User: The target is a bacterial response regulator, or possibly one domain of it, with this sequence: MSMGARILLVEDDAINLELLDFLVSDAGYETLLARDGMEGVEQARREQPDLIIMDILMPRMDGYEAAREIRRIPELQDTPMIAVTALAMAGDREKIEQAGFDGYISKPIQIKYFLEQIESYLRSRSEAG
The starting design is an 87-residue minibinder: MSSYAREAYERLKRRMGPERAYIALAFGFTQGFTPREIYERIEAFEELDDEDLEILARFLDKLKAKPPELYRKLREEVERELEAAER

Predicted structure:
């Protein structure tokens, strides 16, 4: 049910984006790639992915701004959105939630946990729908 | 005193061997961590198990097939940091 889902990956660093793409594609998902927050918002609107994974720290439009813009798109209000961040403080969690993210994954990425979170969010969306 | 890259590598090597320690270190650099940041988070890298490391090895192999500049850039960074530590 979750296999073949389309996952939007938003990350400004080319090598890190290749890593995310590899991990997600290797797990059997289709990926959509964006190199900045503005591109991420546009692709989210156009492609209507099943899940969005987005780095917080990006130049120009950061992940908080991008998340808020995505949540203003009616078709994407319930789309699962996960932040990727080196930040782990309690105050950061509140900011992440207030921007519209449903959760976060800390860097360095723990591969099994990362993939488990993807599956979990996709399953919850499918069961709710 | 050894550099942070050398310290991280040696701890990883004792746990997983030299080839896998290299892969773990590359994984940290790929995510934008400095040698110091990798060392400060060393436990997260030590938790990489055999399956994780096999996945990462395949990632590095596939990165070679992409525009080679990305792989070369990553490899040169890892080797530069390790060579500096050996001096």
């Amino acid at each position: 049910m979750s296999m073949g889902a389309r996952i939007l990956l938003v990350e400004d660093d080319a090598i890190n984006l290749e890593l995310l793409d590899f991990l997600v594609s290797d797990a059997g998902y289709e990926t959509l790639l964006a190199r900045d927050g503005m591109e991420g918002v546009e692709q989210a609107r156009r492609e209507q992915p099943d899940l969005i994974i987005m780095d917080i720290l990006m130049p120009r439009m950061d992940g908080y701004e991008a998340a808020r813009e995505i949540r203003r798109i009616p078709e994407l209000q319930d789309t699962p959105m996960i932040a990727v961040t080196a930040l782990a403080m309690a105050g950061d969690r509140e900011k992440i939630e207030q921007a519209g993210f449903d959760g976060y994954i800390s860097k360095p990425i723990q591969i099994k946990y990362f993939l488990e979170q993807i599956e979990s969010y996709l399953r919850s969306r499918s069961e709710a729908g | 005193m050894s550099s942070y890259a050398r310290e991280a590598y040696e701890r990883l090597k004792r746990r997983m061997g030299p080839e896998r320690a290299y892969i773990a270190l590359a994984f940290g650099f790929t995510q934008g961590f400095t040698p110091r940041e990798i060392y400060e988070r060393i436990e997260a890298f030590e938790e990489l198990d055999d399956e994780d490391l096999e996945i990462l090895a395949r990632f590095l192999d596939k990165l070679k097939a992409k525009p080679p500049e990305l792989y070369r850039k990553l490899r040169e960074e890892v080797e530069r940091e390790l060579e500096a530590a050996e001096r």
Where do they meet?

Expert: The site combines a helical face of the target, including I15, E18, L19, F22 and D26, with the stretch from K107 to K112. The binder's F27, T30 and Q31 gather around target L19, and Q31 also hydrogen bonds to the backbone of I109. Binder F33 and F45 lie against target P108, while helix 4 runs across I111, F22 and E18. Binder D49 and D52 form salt bridges with target K112, and binder R58 forms one with D26. All structures and outcomes here are computed, and none is an experimental measurement.

User: What does R41N do in the binder's helix 3?

Expert: The mutant scores level with the starting design. The arginine only grazes target K107 and P108, whereas the asparagine rests against target L87, as binder F33 now does. Binder F27 loses target I109 and binder L70 loses target A14, so gains and losses may cancel. R41 stays.

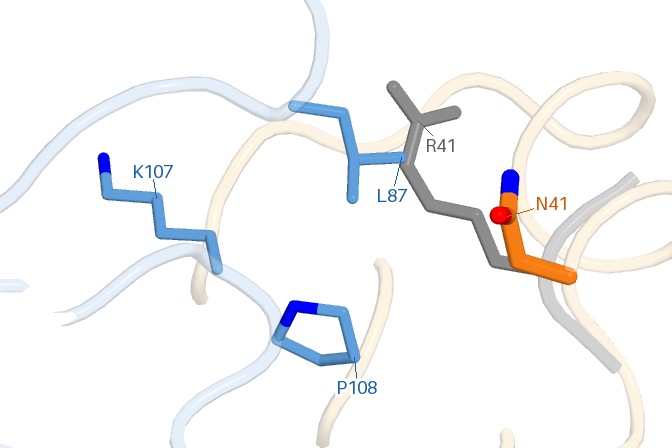
R41N near target L87, K107 and P108, with the old side chain in gray, the new one in orange and target residues in blue. Each close-up shows one of several predicted models, with close polar atoms joined by dashes; the text counts only contacts that most of the models share.

User: And D52Y, in helix 4?

Expert: It is predicted to diminish binding sharply and is dropped. The aspartate pairs with target K112. Tyrosine instead lies against I111 and K112 and hydrogen bonds to the K112 backbone, while binder D49 loses its own salt bridge and F27 loses target I109. The bulky ring may be displacing its neighbors.

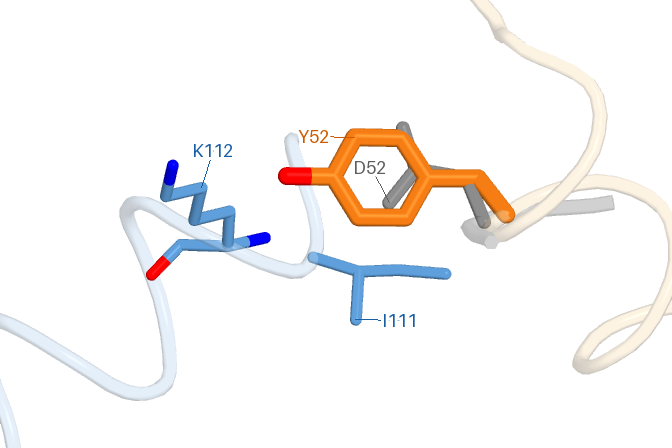
D52Y beside target I111 and K112.

User: How does F59V fare?

Expert: This mutant is a much poorer predicted binder, so F59 stays. From helix 4, the phenylalanine spans target E18, L19 and F22, but valine reaches only L19 and F22. Binder R58 also leaves F22, and the salt bridge from D52 to K112 breaks. A short side chain probably underfills this central, largely hydrophobic spot.

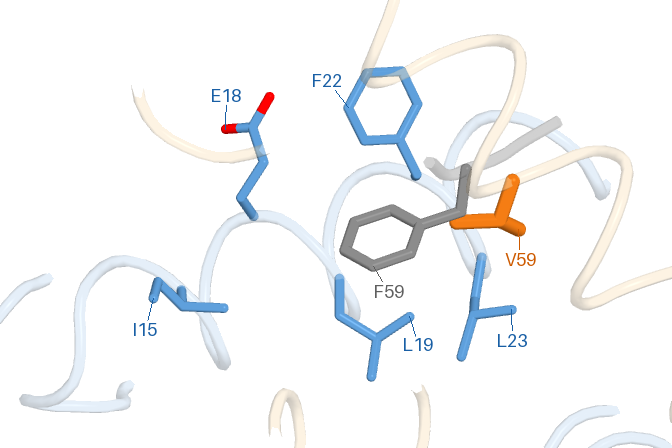
F59V among target I15, E18, L19, F22 and L23.

User: What about E51A?

Expert: The prediction is essentially unchanged, and the substitution is not kept. This helix 4 glutamate only brushes target K112, and alanine has no lasting contact with the target. Binder I55 gains contact with target F22, to no evident benefit. E51 seems to contribute little.

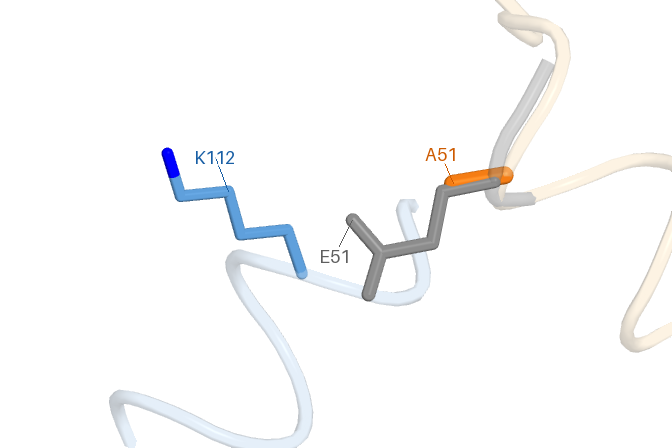
E51A near target K112.

User: What happens with F59Y?

Expert: It scores far below the starting design and is set aside. Tyrosine keeps the ring's contacts with target E18, L19 and F22 and adds a hydrogen bond to the I15 backbone, while binder R41 settles against target P108. These contacts don't explain the drop. Burying a hydroxyl may cost more than its hydrogen bond repays, and together with valine this suggests a space closely matched to phenylalanine.

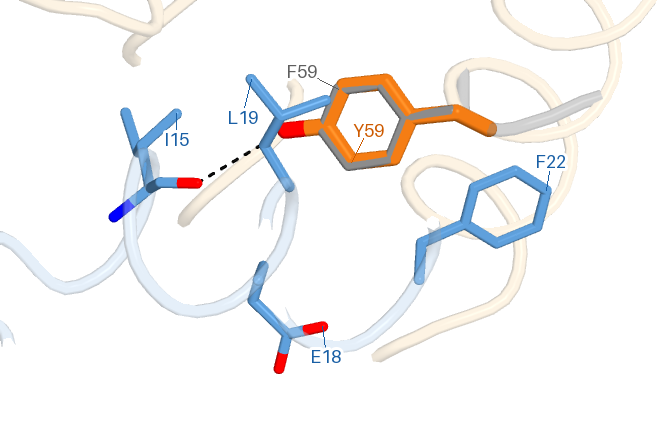
F59Y with target I15, E18, L19 and F22.

User: And T30A, in helix 2?

Expert: T30A is predicted to boost binding and becomes the best design so far. Threonine presses against target I15 and L19, while alanine only skims those residues, D13 and N16. Elsewhere, binder R41 gains target P108 and binder L74 gains I15. The smaller residue may let the surfaces settle together, and it spares a hydroxyl from sitting against hydrophobic side chains. Alanine also suits helices well.

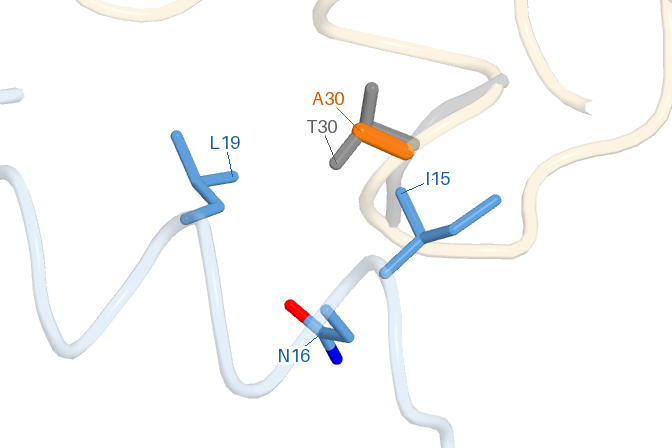
T30A facing target I15, N16 and L19.

User: What does R41N do with A30 in place?

Expert: It ties with the best design so far in the prediction, so R41 remains. Here the arginine lies against target P108, and asparagine makes no persistent target contact. That interaction appears dispensable.

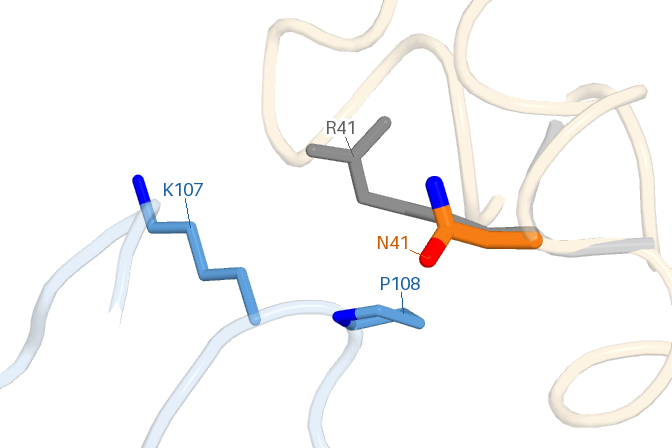
R41N near target K107 and P108.

User: How about R58Y, in helix 4?

Expert: The substitution is computed to be unfavorable and is not carried forward. Arginine lies along target F22 and forms a salt bridge with D26, while tyrosine keeps only the F22 contact. The lost charge pair is one possible cause and an awkward fit for the rigid ring is another. This mutant alone cannot separate them.

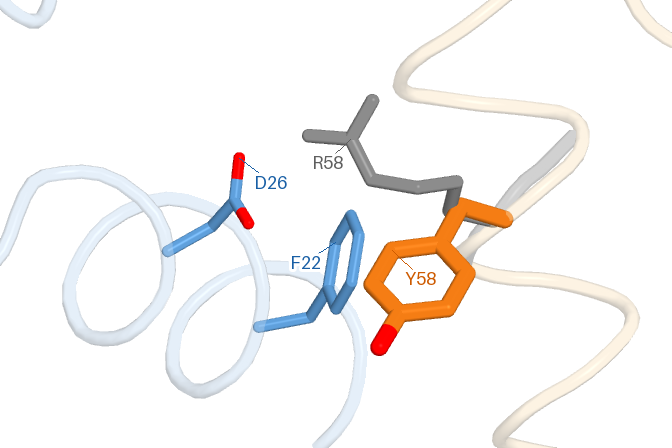
R58Y beside target F22 and D26.

User: What comes of K73E?

Expert: It scores about the same as the best design so far, and K73 stays. The helix 5 lysine rests against target I15, which glutamate hardly reaches. Neither that contact nor the sign of the charge seems to matter much.

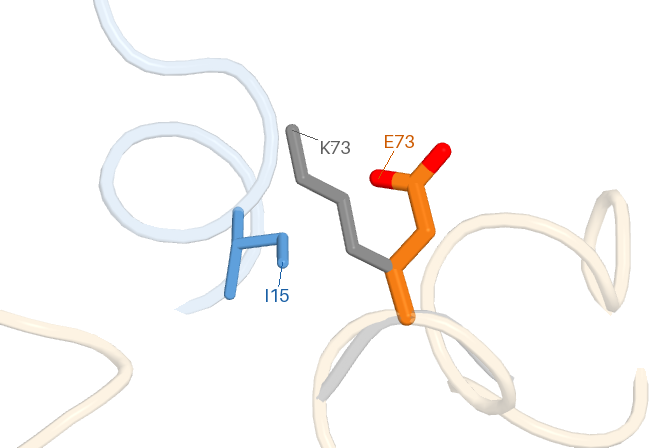
K73E near target I15.

User: And P67Q?

Expert: The mutant comes out ahead in the prediction, making T30A+P67Q the best design so far. In the loop before helix 5, proline scarcely touches target E18, whereas glutamine lies against it. A longer polar side chain suits an acidic neighbor, but the gain could also come from freeing the loop of proline's backbone restraint.

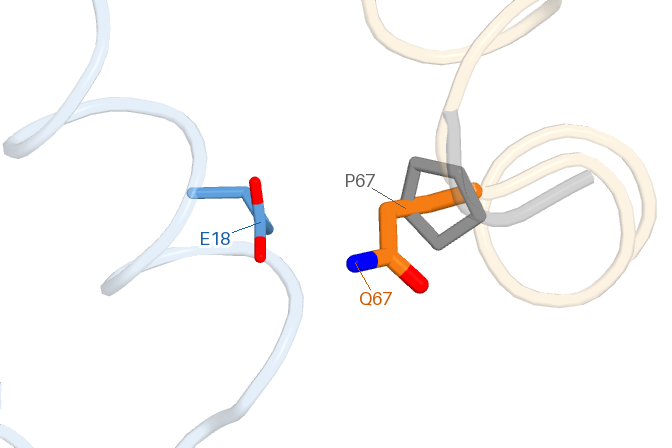
P67Q beside target E18.

User: What does D52A do?

Expert: Predicted binding holds steady, and D52 is retained. The aspartate contacts target I111 and pairs with K112. Alanine only grazes I111, and binder D49 loses its salt bridge too. Since these charge pairs can go without penalty here, the earlier drop with D52Y more likely reflects tyrosine's bulk than the missing charge.

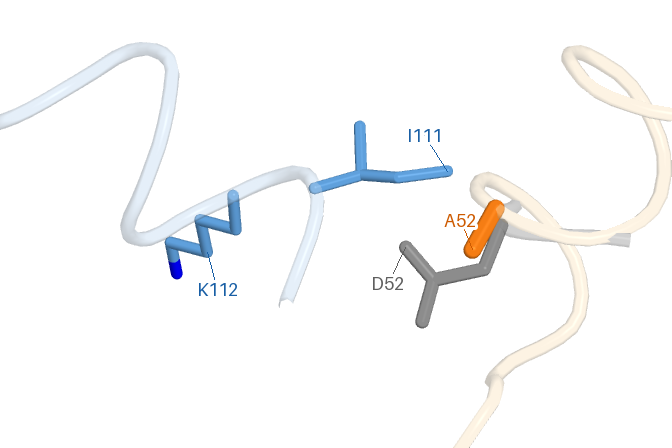
D52A with target I111 and K112.

User: How does Q67N compare?

Expert: It scores on a par with the best design so far, so Q67 stays. The shorter asparagine hardly reaches target E18, but binder K66 now lies against E18 and forms salt bridges with it and with target D21. Either K66 compensates, or removing proline matters more than glutamine's particular contact.

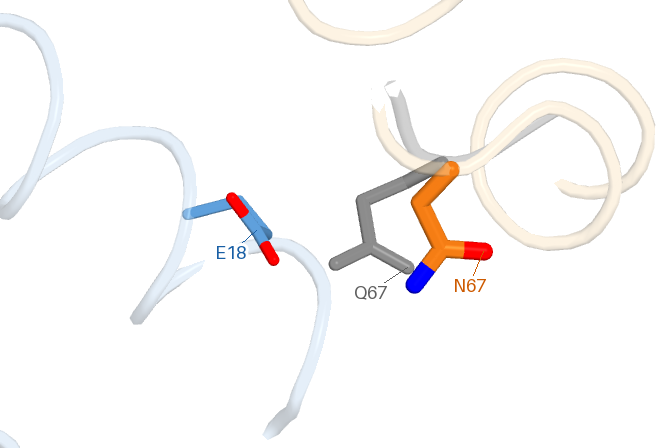
Q67N near target E18.

User: What about L70Y, in helix 5?

Expert: The substitution is computed to be neutral and is not adopted. Leucine covers target A14 and I15, and tyrosine keeps both while extending to E18. There appears to be room for a ring, but no reward for the extra reach.

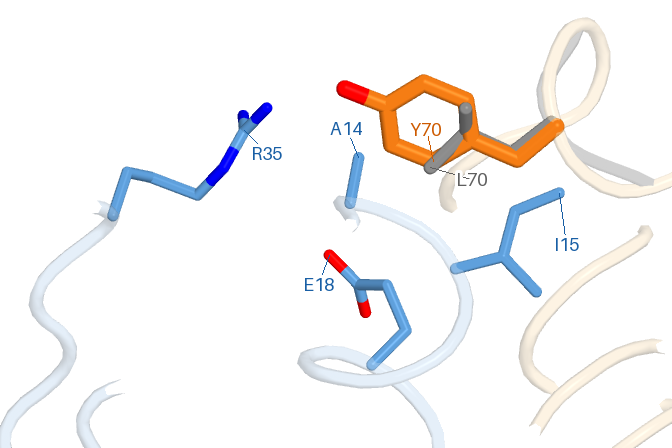
L70Y with target A14, I15, E18 and R35.

User: And I55L, in helix 4?

Expert: This mutant is neither a better nor a poorer predicted binder, and I55 remains. In the best design so far, isoleucine sits only loosely near target F22, L23 and I111. Leucine fits closely against these and D26. Both suit the mostly hydrophobic patch, and the contacts don't explain why the closer fit brings no gain.

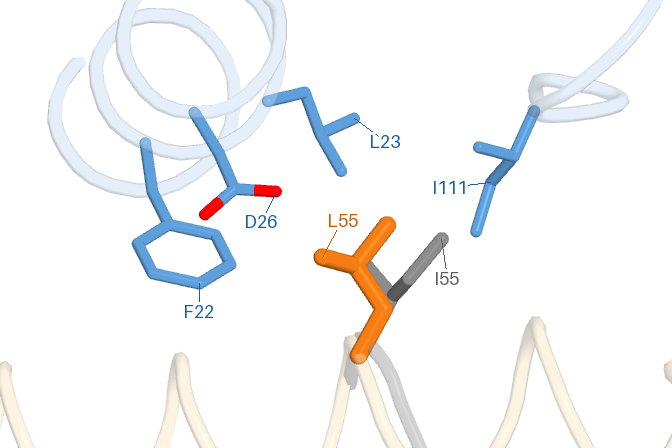
I55L among target F22, L23, D26 and I111.

User: What happens with D49E?

Expert: The prediction hardly moves, so D49 stays. This loop aspartate pairs with target K112, but the longer glutamate finds no stable partner, and binder D52 loses its salt bridge as well. Meanwhile binder Q31 gains a backbone hydrogen bond with target K107, and binder I55 meets target I111. Those gains may offset the loss, or the salt bridges may be worth little.

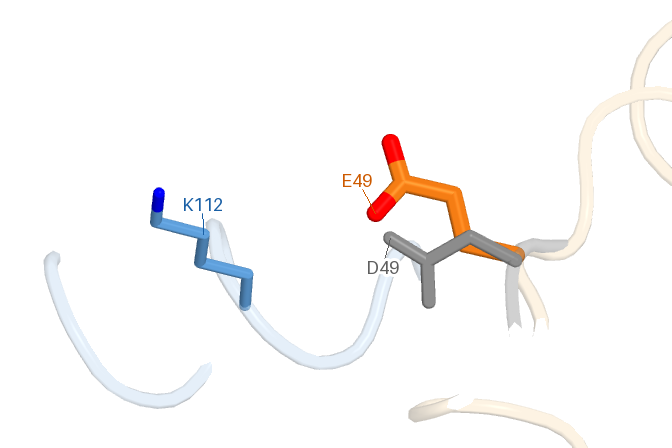
D49E near target K112.

User: How does Q67K fare?

Expert: It comes out even in the prediction and is not kept. Lysine lies against target E18 as glutamine does and adds a salt bridge, which brings no advantage. Glutamine, asparagine and lysine all perform alike, supporting the idea that replacing proline is what helps.

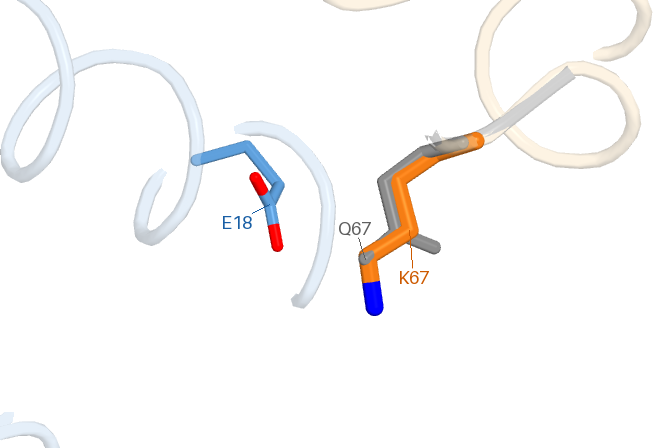
Q67K beside target E18.

User: And L63Y, in helix 4?

Expert: L63Y comes out far behind in the prediction and is discarded. Leucine contacts target E18, and tyrosine reaches I15 as well. However, binder Q67 loses E18 and binder L70 loses both A14 and I15, although K66 gains a salt bridge with E18. The ring probably wedges the loop and helix 5 away from the target.

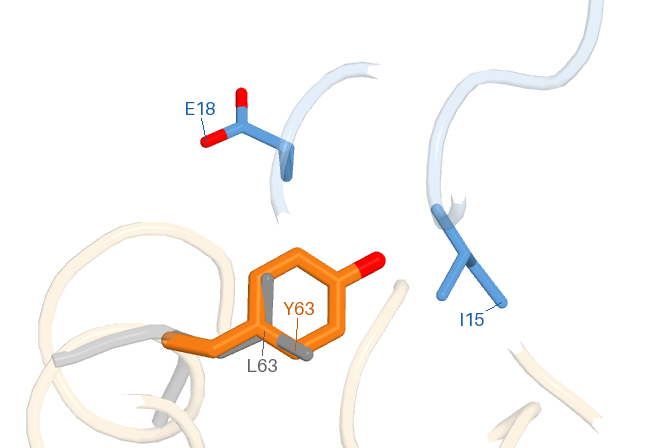
L63Y with target I15 and E18.

User: What does D49N do?

Expert: It leaves predicted binding about where it is, and D49 is retained. The uncharged asparagine makes no steady contact with the target, and the salt bridges from positions 49 and 52 to target K112 both disappear. With no compensating contact this time, they look dispensable, perhaps because water competes well for surface charges.

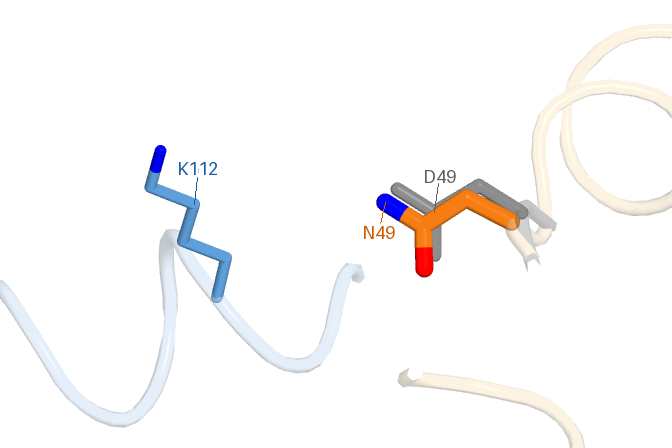
D49N near target K112.

User: What about R58E?

Expert: The mutant scores level with the best design so far, so R58 stays. Glutamate keeps the contact with target F22 but replaces the salt bridge with a like charge near D26, while binder I55 gains target I111. Since even reversing the charge is tolerated, the penalty for R58Y more plausibly comes from the ring's shape than from losing the salt bridge.

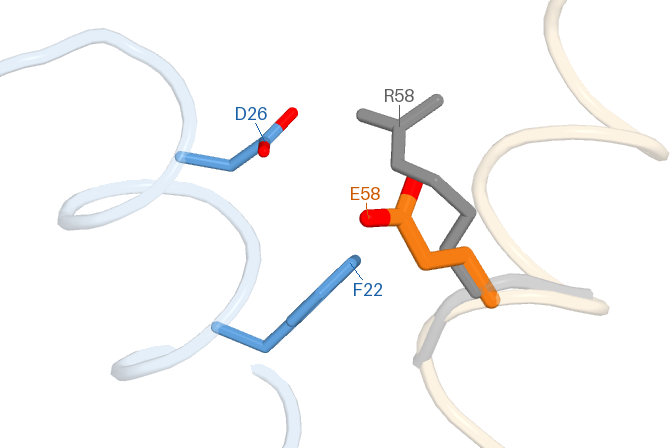
R58E beside target F22 and D26.

User: Which design is best overall?

Expert: T30A+P67Q, which scores far above the starting design and has a confidently predicted interface. Its sequence is: MSSYAREAYERLKRRMGPERAYIALAFGFAQGFTPREIYERIEAFEELDDEDLEILARFLDKLKAKQPELYRKLREEVERELEAAER

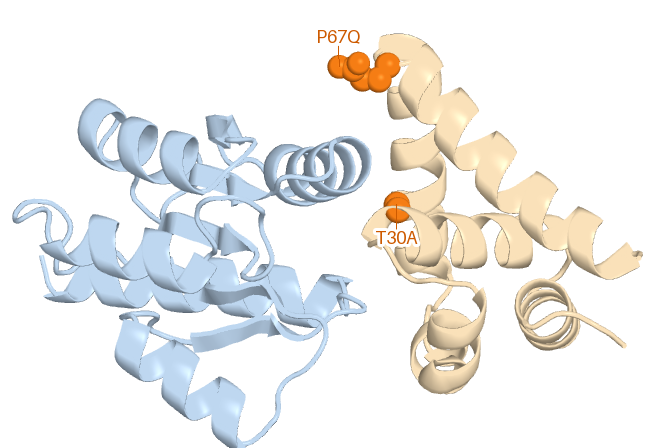
The whole final complex, with the target in pale blue, the binder in pale orange and the side chains changed by T30A+P67Q as orange spheres.

User: What does this target want from a binder?

Expert: The predictions favor a closely fitted hydrophobic interface. At its center is binder F59, across target E18, L19 and F22, where both valine and tyrosine are strongly disfavored. Around it, F27 and Q31 cover target L19 and I109, F33 and F45 meet P108, and L56 meets I111, though these positions are untested. Binder L70 and L74 cover target I15.

Small alanine is favored over threonine at binder position 30, facing target I15 and L19. At 67, a flexible polar residue is favored over proline. Position 63 favors leucine over tyrosine, and 52 accepts aspartate or alanine. Position 58 takes a long, flexible side chain of either charge beside target F22.

The predictions argue against tyrosine at 52, 58, 59 and 63, although it is tolerated at 70. They give little weight to salt bridges with target K112, D26 or E18, and they do not favor adding contacts at the expense of how the surrounding residues sit.